# Recognition of a WYL domain containing protein by a nanobody

A tyrosine projects from a loop of the target, a WYL domain containing protein, and meets arginines from two different loops of the starting nanobody. Around it lies a mixed surface of aromatic rings, charged side chains and exposed backbone.

Target sequence: MTSQRDMTSEDVLCDYDFPIAKRITCKDGFSLSVQATHGAYCLPRTNIGPWIKVEVGYPSSIPEFIMEFAEDQESPTDTVYPYVPIKLVEKLIQFHGGQSTNEQ

Starting nanobody sequence: QVKLEESGGGLVQAGGSLRLSCAASGSTFNLGRMGWFRQAPGKEREFVADILITKNEPYYADSVKGRFTIYRDNYKNTVYLQMNSLKPEDTAVYYCNARLRGQYYQYWGQGTQVTVSS

Predicted complex (target, then binder):
């Protein structure tokens, strides 16, 4: 069984194969989904970057800096954040200690 | 379940205009963004435009900026795509697309053919 919190591009039924979407975990344990495909709320809406805006989804706790982008501001850990400037995502990741790498 | 119904496609000469409509019905209380993709024969389906259904926040593909306008009906779950200055390259099946708020699942219409003759 897959909850909305655990959904990724792999769990979404659609007519297209989307490029990679990955859940990023930061060094302090904060995690979020970041997606940039033609099917995601990113800019440009293409499968090849560079992108200036990306879609953030289902952060593990209330995310700093990006709450204004939440589709459901009353459910910050159970929603998506369309068209978030990538510089704000980078700032958010650094605020949480930078990206952690596991199983590389 | 959300159903999407497109209308307004057809044949038009280059330089002409068409307006596409997409109406959403069913379980629409949590509707987020609606928009349009298109697919020409032998090509991948590509994004055209979308708009937040509760607020005027449109986004466009670069290839259509300045020529196409997406907008919504304040009184119903309907979005429109006004297509001006049409080119033969705009020939495609246009698909309405919608996502519910906070969800990744995408709903699709059956498509409407737009053909732009030179």
């Amino acid at each position: 069984m897959t909850s909305q919190r655990d959904m990724t591009s792999e769990d979404v039924l659609c007519d297209y194969d989307f490029p990679i979407a990955k859940r990023i975990t930061c060094k302090d344990g904060f995690s979020l989904s970041v997606q940039a495909t033609h099917g995601a709320y990113c800019l440009p809406r293409t499968n090849i970057g560079p992108w200036i805006k990306v879609e953030v989804g289902y952060p593990s706790s209330i995310p700093e800096f990006i709450m204004e982008f939440a589709e459901d501001q009353e459910s910050p850990t159970d929603t998506v954040y369309p068209y978030v400037p990538i510089k704000l995502v980078e700032k958010l990741i650094q605020f949480h200690g930078g990206q952690s790498t596991n199983e590389q | 379940q959300v159903k999407l119904e497109e209308s307004g496609g057809g044949l038009v000469q280059a330089g002409g205009s068409l307006r596409l409509s997409c109406a959403a019905s069913g379980s629409t209380f949590n509707l987020g963004r609606m928009g349009w993709f298109r697919q020409a024969p032998g090509k991948e389906r590509e994004f055209v435009a979308d708009i937040l259904i509760t607020k005027n926040e449109p986004y466009y593909a670069d290839s259509v900026k300045g020529r196409f306008t997406i907008y919504r009906d304040n009184y119903k779950n309907t979005v429109y795509l006004q297509m001006n200055s049409l080119k033969p390259e705009d020939t495609a099946v246009y698909y309405c697309n919608a996502r519910l708020r906070g969800q990744y699942y995408q709903y699709w219409g059956q498509g409407t053919q737009v053909t732009v003759s030179s």

Every structure and binding outcome described here comes from computation, not experiment. Residues are numbered sequentially along each chain, not by an antibody convention.

The loop tyrosine is target Tyr41, and its partners are binder Arg33 in CDR1 and Arg99 in CDR3. The binder's CDR2 faces target Arg45 and Tyr83, while CDR3 reaches residues including target Gly39, Glu55, Tyr58 and Val80. Each mutant is made from, and compared with, the best design so far, called the reference. At first this is the starting nanobody.

(1) Y59R, in CDR2, is predicted to weaken binding greatly. Binder Tyr59 packs against target Tyr83 in the reference, whereas the arginine mutant has no reliably modelled pose. A flexible, charged chain is probably a poor replacement for a ring resting on another ring.

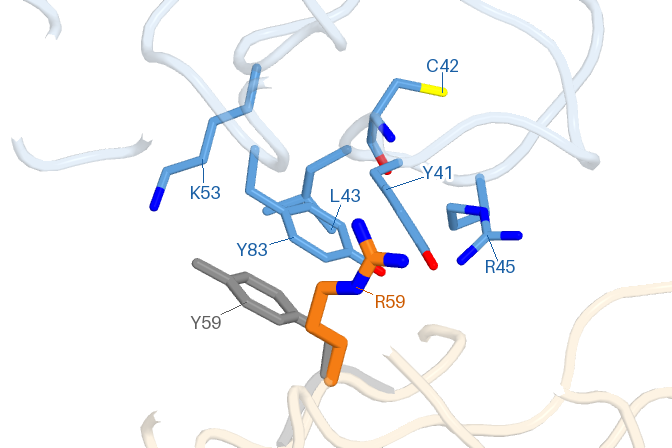
Y59R laid onto the reference pose, with the old side chain gray, the new one orange and target residues, including Leu43, Arg45 and Tyr83, blue. In every panel, a dashed line is a polar contact in that particular model; the discussion ignores those that don't recur across predictions.

(2) With R99K, in CDR3, predicted affinity decreases sharply. Binder Arg99 lies against target Tyr41 and forms a salt bridge with target Glu55; the lysine mutant cannot be placed with confidence. Since lysine keeps the positive charge, the site seems also to need the reach or flat shape of arginine's guanidinium group.

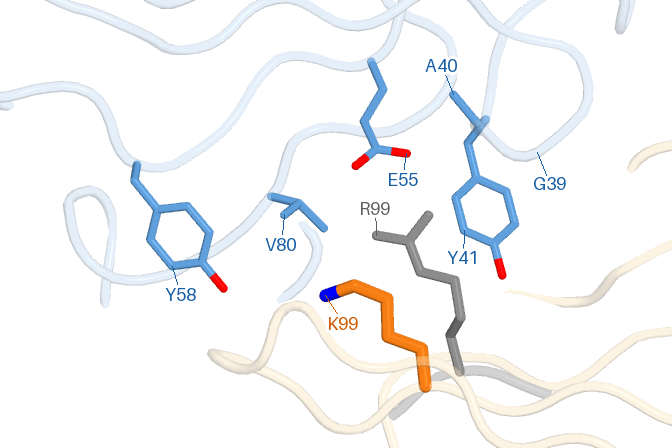
R99K beside target Gly39, Tyr41 and Glu55.

(3) Y104N, also in CDR3, brings a large decrease in predicted affinity. Binder Tyr104 nestles among target Met7, Gln35, Tyr58 and Val80, and no dependable pose emerges with asparagine. A short polar amide presumably cannot cover this broad, partly nonpolar patch.

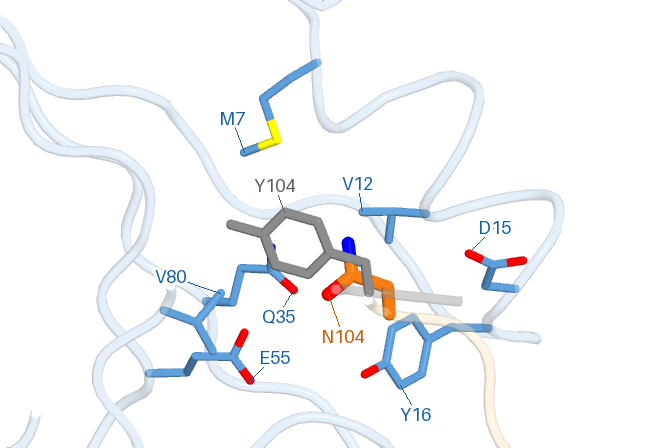
Y104N with target Met7, Gln35 and Val80.

(4) Y104L is predicted to weaken binding severely. Leucine offers a nonpolar side chain in place of the ring that meets target Tyr58 and Val80, yet the mutant's pose is uncertain. Hydrophobic character alone appears insufficient at this position.

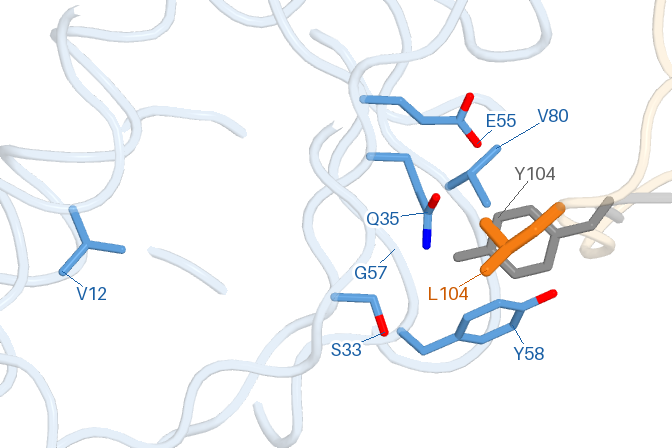
Y104L among target Gln35, Tyr58 and Val80.

(5) Predicted affinity decreases steeply with R99M. Methionine is long and could in principle lie along target Tyr41, but it has no charge to pair with target Glu55. No trustworthy pose is available, so the loss of that salt bridge is a likely contributor inferred from chemistry.

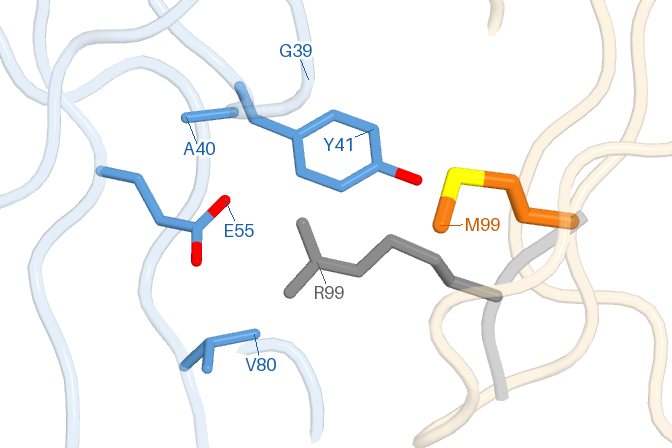
R99M near target Tyr41, Glu55 and Val80.

(6) For Y104F, predicted affinity decreases greatly. Binder Phe104 still rests on target Tyr58 and Val80, but the tyrosine's contacts with target Met7 and Gln35 are gone. The two side chains differ only by a hydroxyl, which therefore seems important, although the reference model shows no hydrogen bond from it to explain so large an effect.

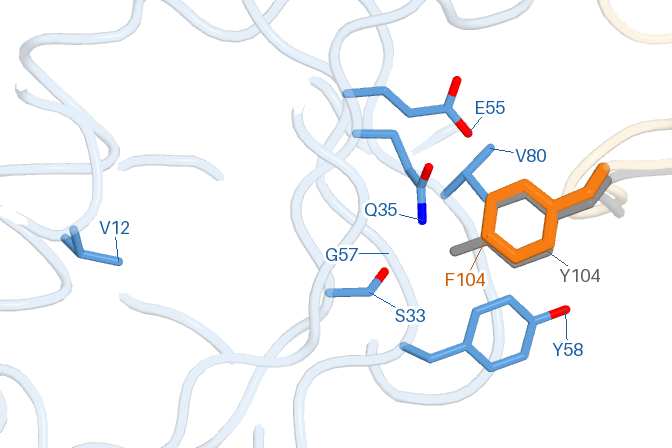
Y104F with target Ser33, Gln35, Tyr58 and Val80.

(7) The CDR3 substitution Q103N is predicted to weaken binding. Binder Gln103 has no persistent contact with the target, while Asn103 just grazes target Tyr58 and Val80, and the nanobody shifts its pose. The shorter side chain may alter how the loop sits, but the contacts do not establish a cause.

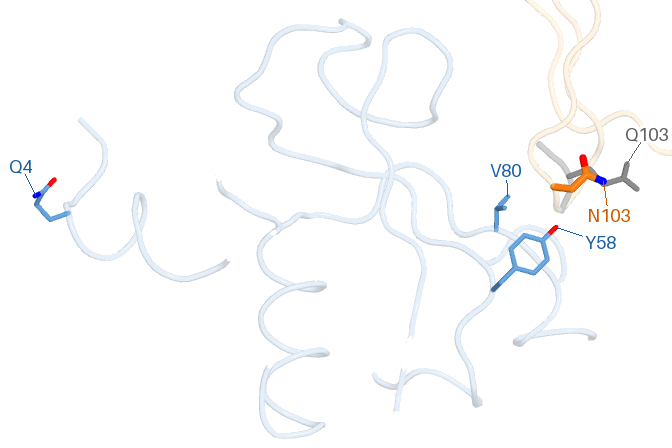
Q103N alongside target Gln4, Tyr58 and Val80.

(8) Y105S, further along CDR3, decreases predicted affinity. Binder Tyr105 leans on target Leu13, and serine finds no lasting partner. The cost may lie in that lost contact or in the removal of bulk that supports the loop.

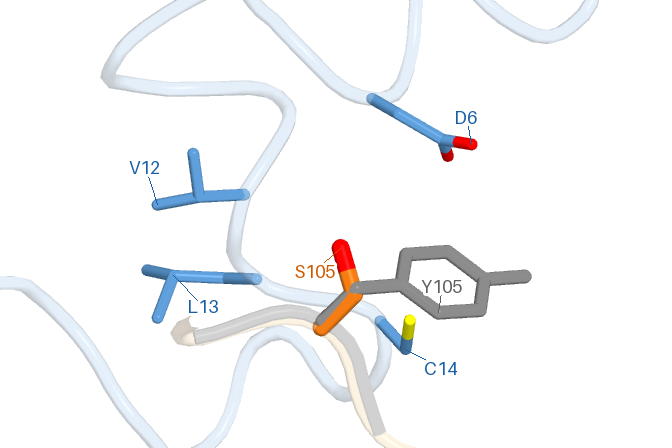
Y105S near target Val12, Leu13 and Cys14.

(9) D50E, in CDR2, increases predicted affinity. Like the aspartate, binder Glu50 forms a salt bridge with target Arg45 and both packs against and hydrogen-bonds to target Tyr83. It also reaches target Tyr41, as binder Leu52 now does. The extra methylene seems to add packing while preserving the polar pairings, outweighing a new close approach between the positive charges of binder Arg33 and target Arg45. This mutant becomes the reference.

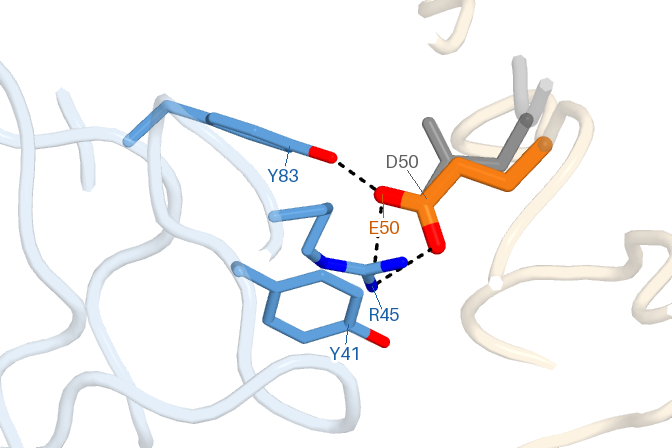
D50E with target Tyr41, Arg45 and Tyr83.

(10) Y104W is predicted to weaken binding. In the current reference, binder Tyr104 contacts target Tyr58 and Val80; tryptophan keeps Tyr58 but exchanges Val80 for target Ser33. Together with the asparagine, leucine and phenylalanine mutants, this suggests a site suited to a single ring with a polar tip.

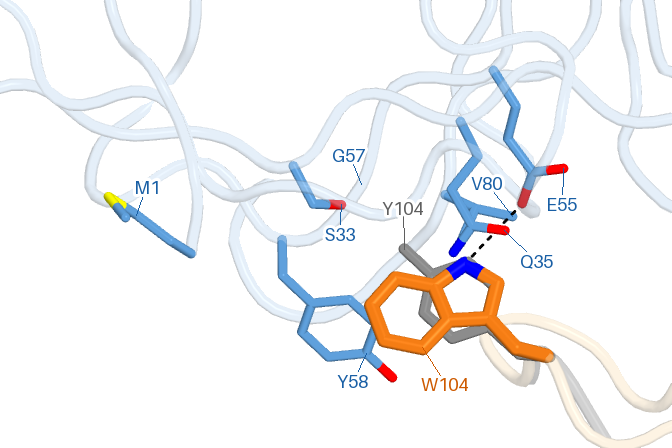
Y104W among target Ser33, Tyr58 and Val80.

(11) Q106H, in CDR3, is predicted to strengthen binding. Binder His106 retains the glutamine's hydrogen bond to the backbone of target Gly39 and adds packing against that glycine and target Phe18. Nearby, binder Tyr104 gains a contact with target Ile20 and a hydrogen bond to target Ser33. The imidazole probably helps by combining a polar group with a flat face, and it may also settle the loop. The reference now carries D50E+Q106H.

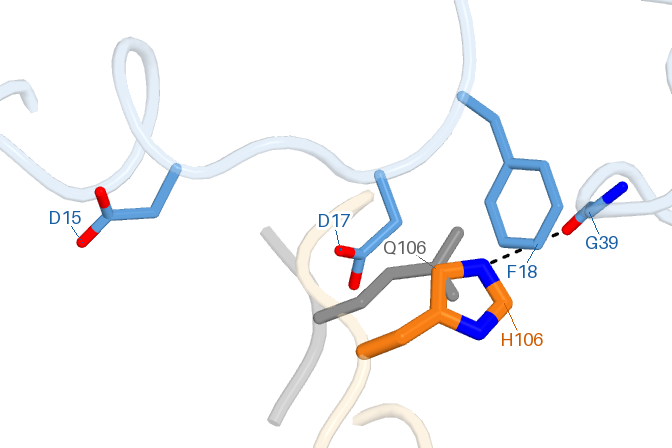
Q106H beside target Asp17, Phe18 and Gly39.

(12) With E50Y, predicted affinity decreases sharply. Binder Glu50 engages target Tyr41, Arg45 and Tyr83, whereas the tyrosine mutant yields no convincing pose. Despite its aromatic neighbours, the position appears ill suited to a bulky neutral ring that cannot form the salt bridge.

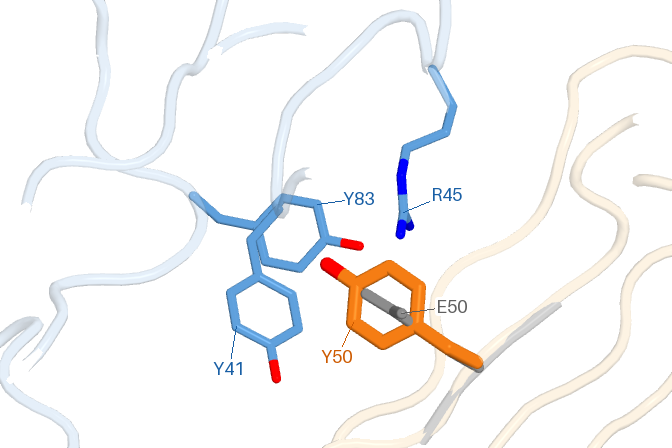
E50Y laid onto the reference pose, with target Tyr41, Arg45 and Tyr83.

(13) Y105L leaves predicted affinity essentially unchanged. Binder Tyr105 now lies against target Tyr16, and leucine makes no consistent contact, so direct packing here seems dispensable. Leucine may supply loop-supporting bulk that serine lacks, though those two mutants come from different references. Tyr105 is retained.

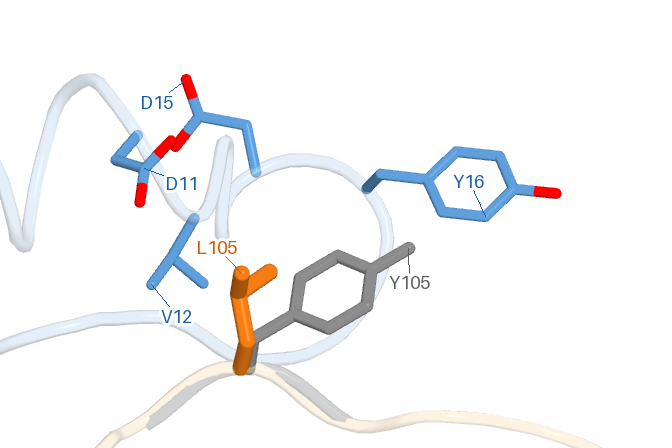
Y105L near target Val12, Asp15 and Tyr16.

(14) Predicted affinity increases with R33N, in CDR1. Binder Arg33 touches target Tyr41 but holds its positive charge close to target Arg45. Asparagine maintains the Tyr41 contact without that charge, so relief of repulsion is the likely explanation. The reference becomes R33N+D50E+Q106H.

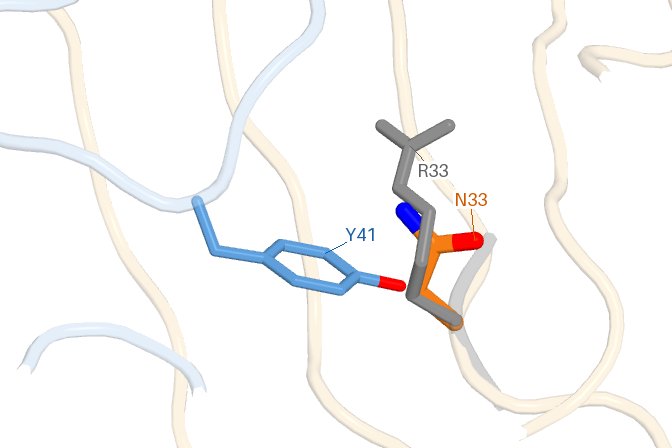
R33N next to target Tyr41.

(15) R99L is predicted to weaken binding greatly. Binder Leu99 still meets target Tyr41, but it lacks the salt bridge to target Glu55 and the hydrogen bond that arginine makes in this reference to the backbone of target Gly39. Binder Trp108 also loses its packing against target Asp17. Nonpolar contact apparently fulfils only part of the arginine's role.

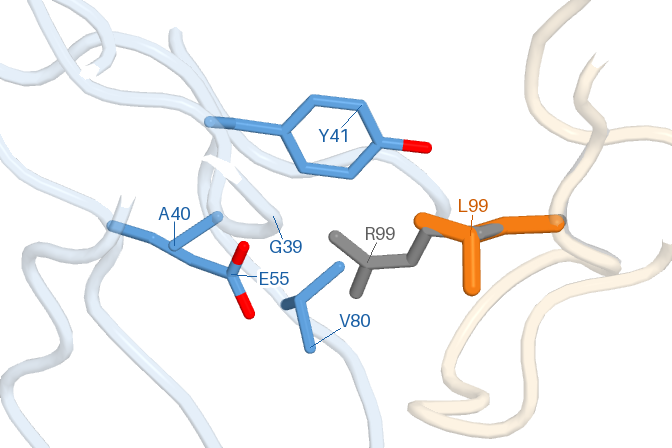
R99L with target Gly39, Tyr41 and Glu55.

(16) R99F produces a large decrease in predicted affinity. A phenyl ring might stack on target Tyr41, but it cannot reproduce the polar bonds to target Glu55 and Gly39, and the complex is not modelled with confidence. All the replacements at this position point to a joint need for charge, shape and hydrogen-bond donors.

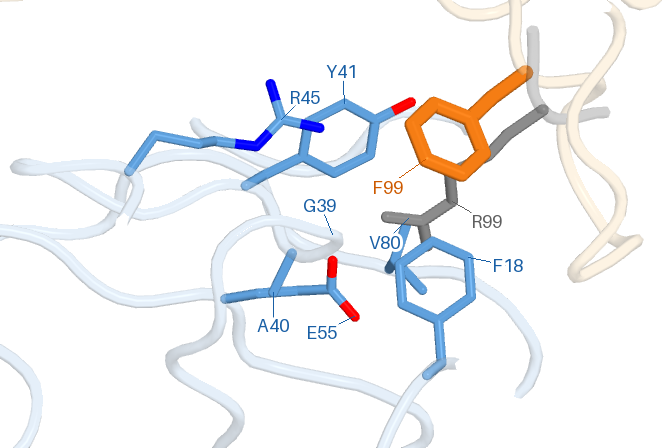
R99F among target Phe18, Gly39, Tyr41 and Glu55.

(17) With L52V, in CDR2, predicted affinity stays about level. Valine touches the same target residues as leucine, namely Tyr41, Pro82 and Tyr83, and binder Thr54 picks up a contact with target Glu71. This patch seems to accept either branched aliphatic side chain. The reference keeps Leu52.

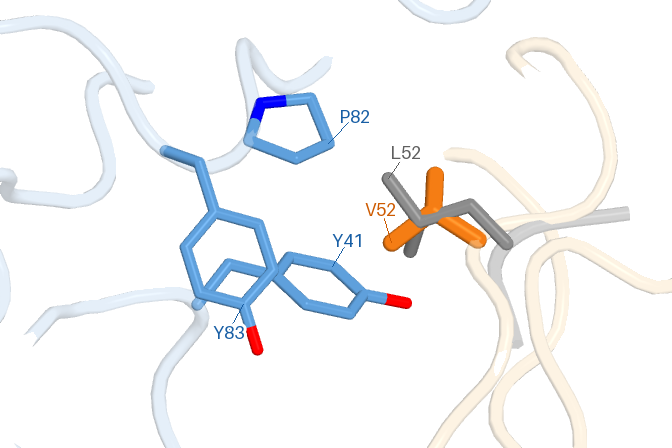
L52V beside target Tyr41, Pro82 and Tyr83.

(18) G32H, in CDR1, is predicted to weaken binding severely. Binder Gly32 only brushes target Tyr41 and Glu71; histidine packs against both and hydrogen-bonds to Tyr41, while binder Tyr104 loses contact with target Val80. The local gains do not explain the outcome. The added bulk may disturb the seating of CDR3, or CDR1 may need glycine's backbone freedom.

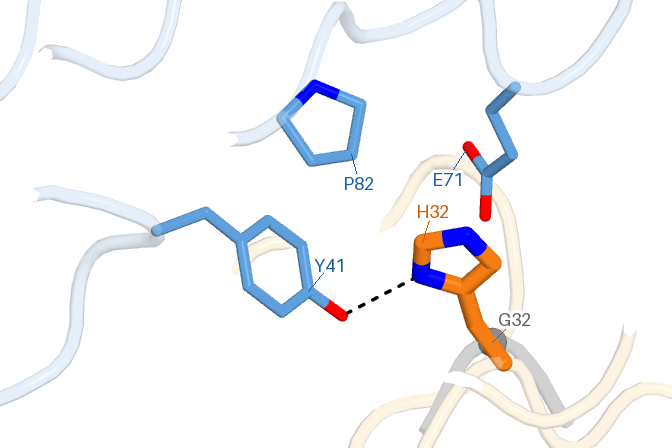
G32H with target Tyr41, Glu71 and Pro82.

(19) Predicted affinity decreases greatly with E50L. Binder Leu50 lies against target Tyr41 and Arg45, but the salt bridge and the interactions with target Tyr83 disappear. Binder Asn33 gains a hydrogen bond to Tyr41, while binder Arg99 now sits near the like charge of target Arg45. As with E50Y, the inference is that this positively charged neighbourhood needs a carboxylate.

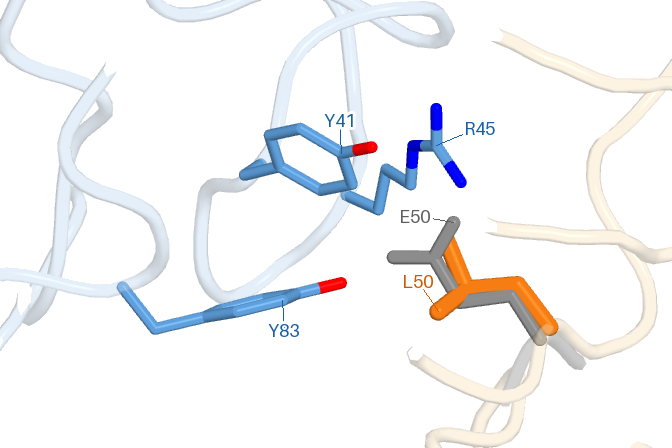
E50L near target Tyr41, Arg45 and Tyr83.

The best design overall is R33N+D50E+Q106H. Its predicted affinity is far higher than that of the starting nanobody, and its interface is modelled with confidence.

Final nanobody sequence: QVKLEESGGGLVQAGGSLRLSCAASGSTFNLGNMGWFRQAPGKEREFVAEILITKNEPYYADSVKGRFTIYRDNYKNTVYLQMNSLKPEDTAVYYCNARLRGQYYHYWGQGTQVTVSS

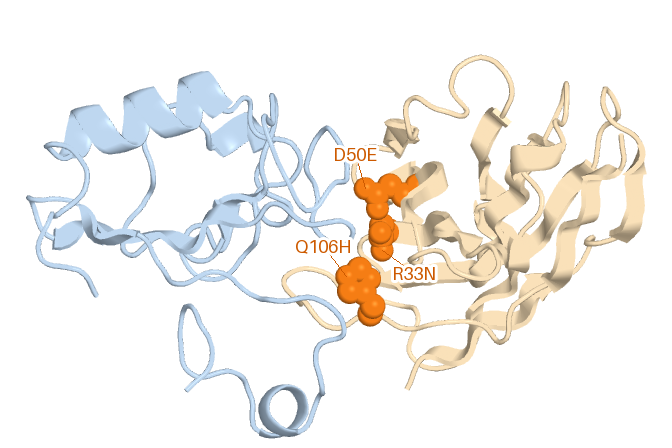
The whole final complex, with the target pale blue, the binder pale orange and the side chains changed by R33N+D50E+Q106H as orange spheres.

Against this target, the predictions favor side chains that combine packing with a specific polar bond. Binder position 50 calls for an acid, preferably glutamate, which links target Arg45 and Tyr83 while reaching Tyr41. Position 99 calls for arginine, which spans target Tyr41, Glu55 and the Gly39 backbone. Position 104 calls for tyrosine, which rests on target Tyr58 and Val80 and, in the final model, hydrogen-bonds to Ser33. At position 106, histidine is preferred to glutamine, adding contact with target Phe18 to the same backbone hydrogen bond.

Around this core, the predictions favor keeping binder Tyr59 against target Tyr83 and placing a neutral asparagine at position 33. There is more latitude at position 52, where leucine or valine serves, and at 105, where tyrosine or leucine does. The models disfavor unpaired positive charge near target Arg45, the loss of either salt bridge, a bulky histidine in place of binder Gly32, and shortening binder position 103 to asparagine or 105 to serine. Even lysine for Arg99 or phenylalanine for Tyr104, though usually considered conservative, is predicted to weaken binding greatly.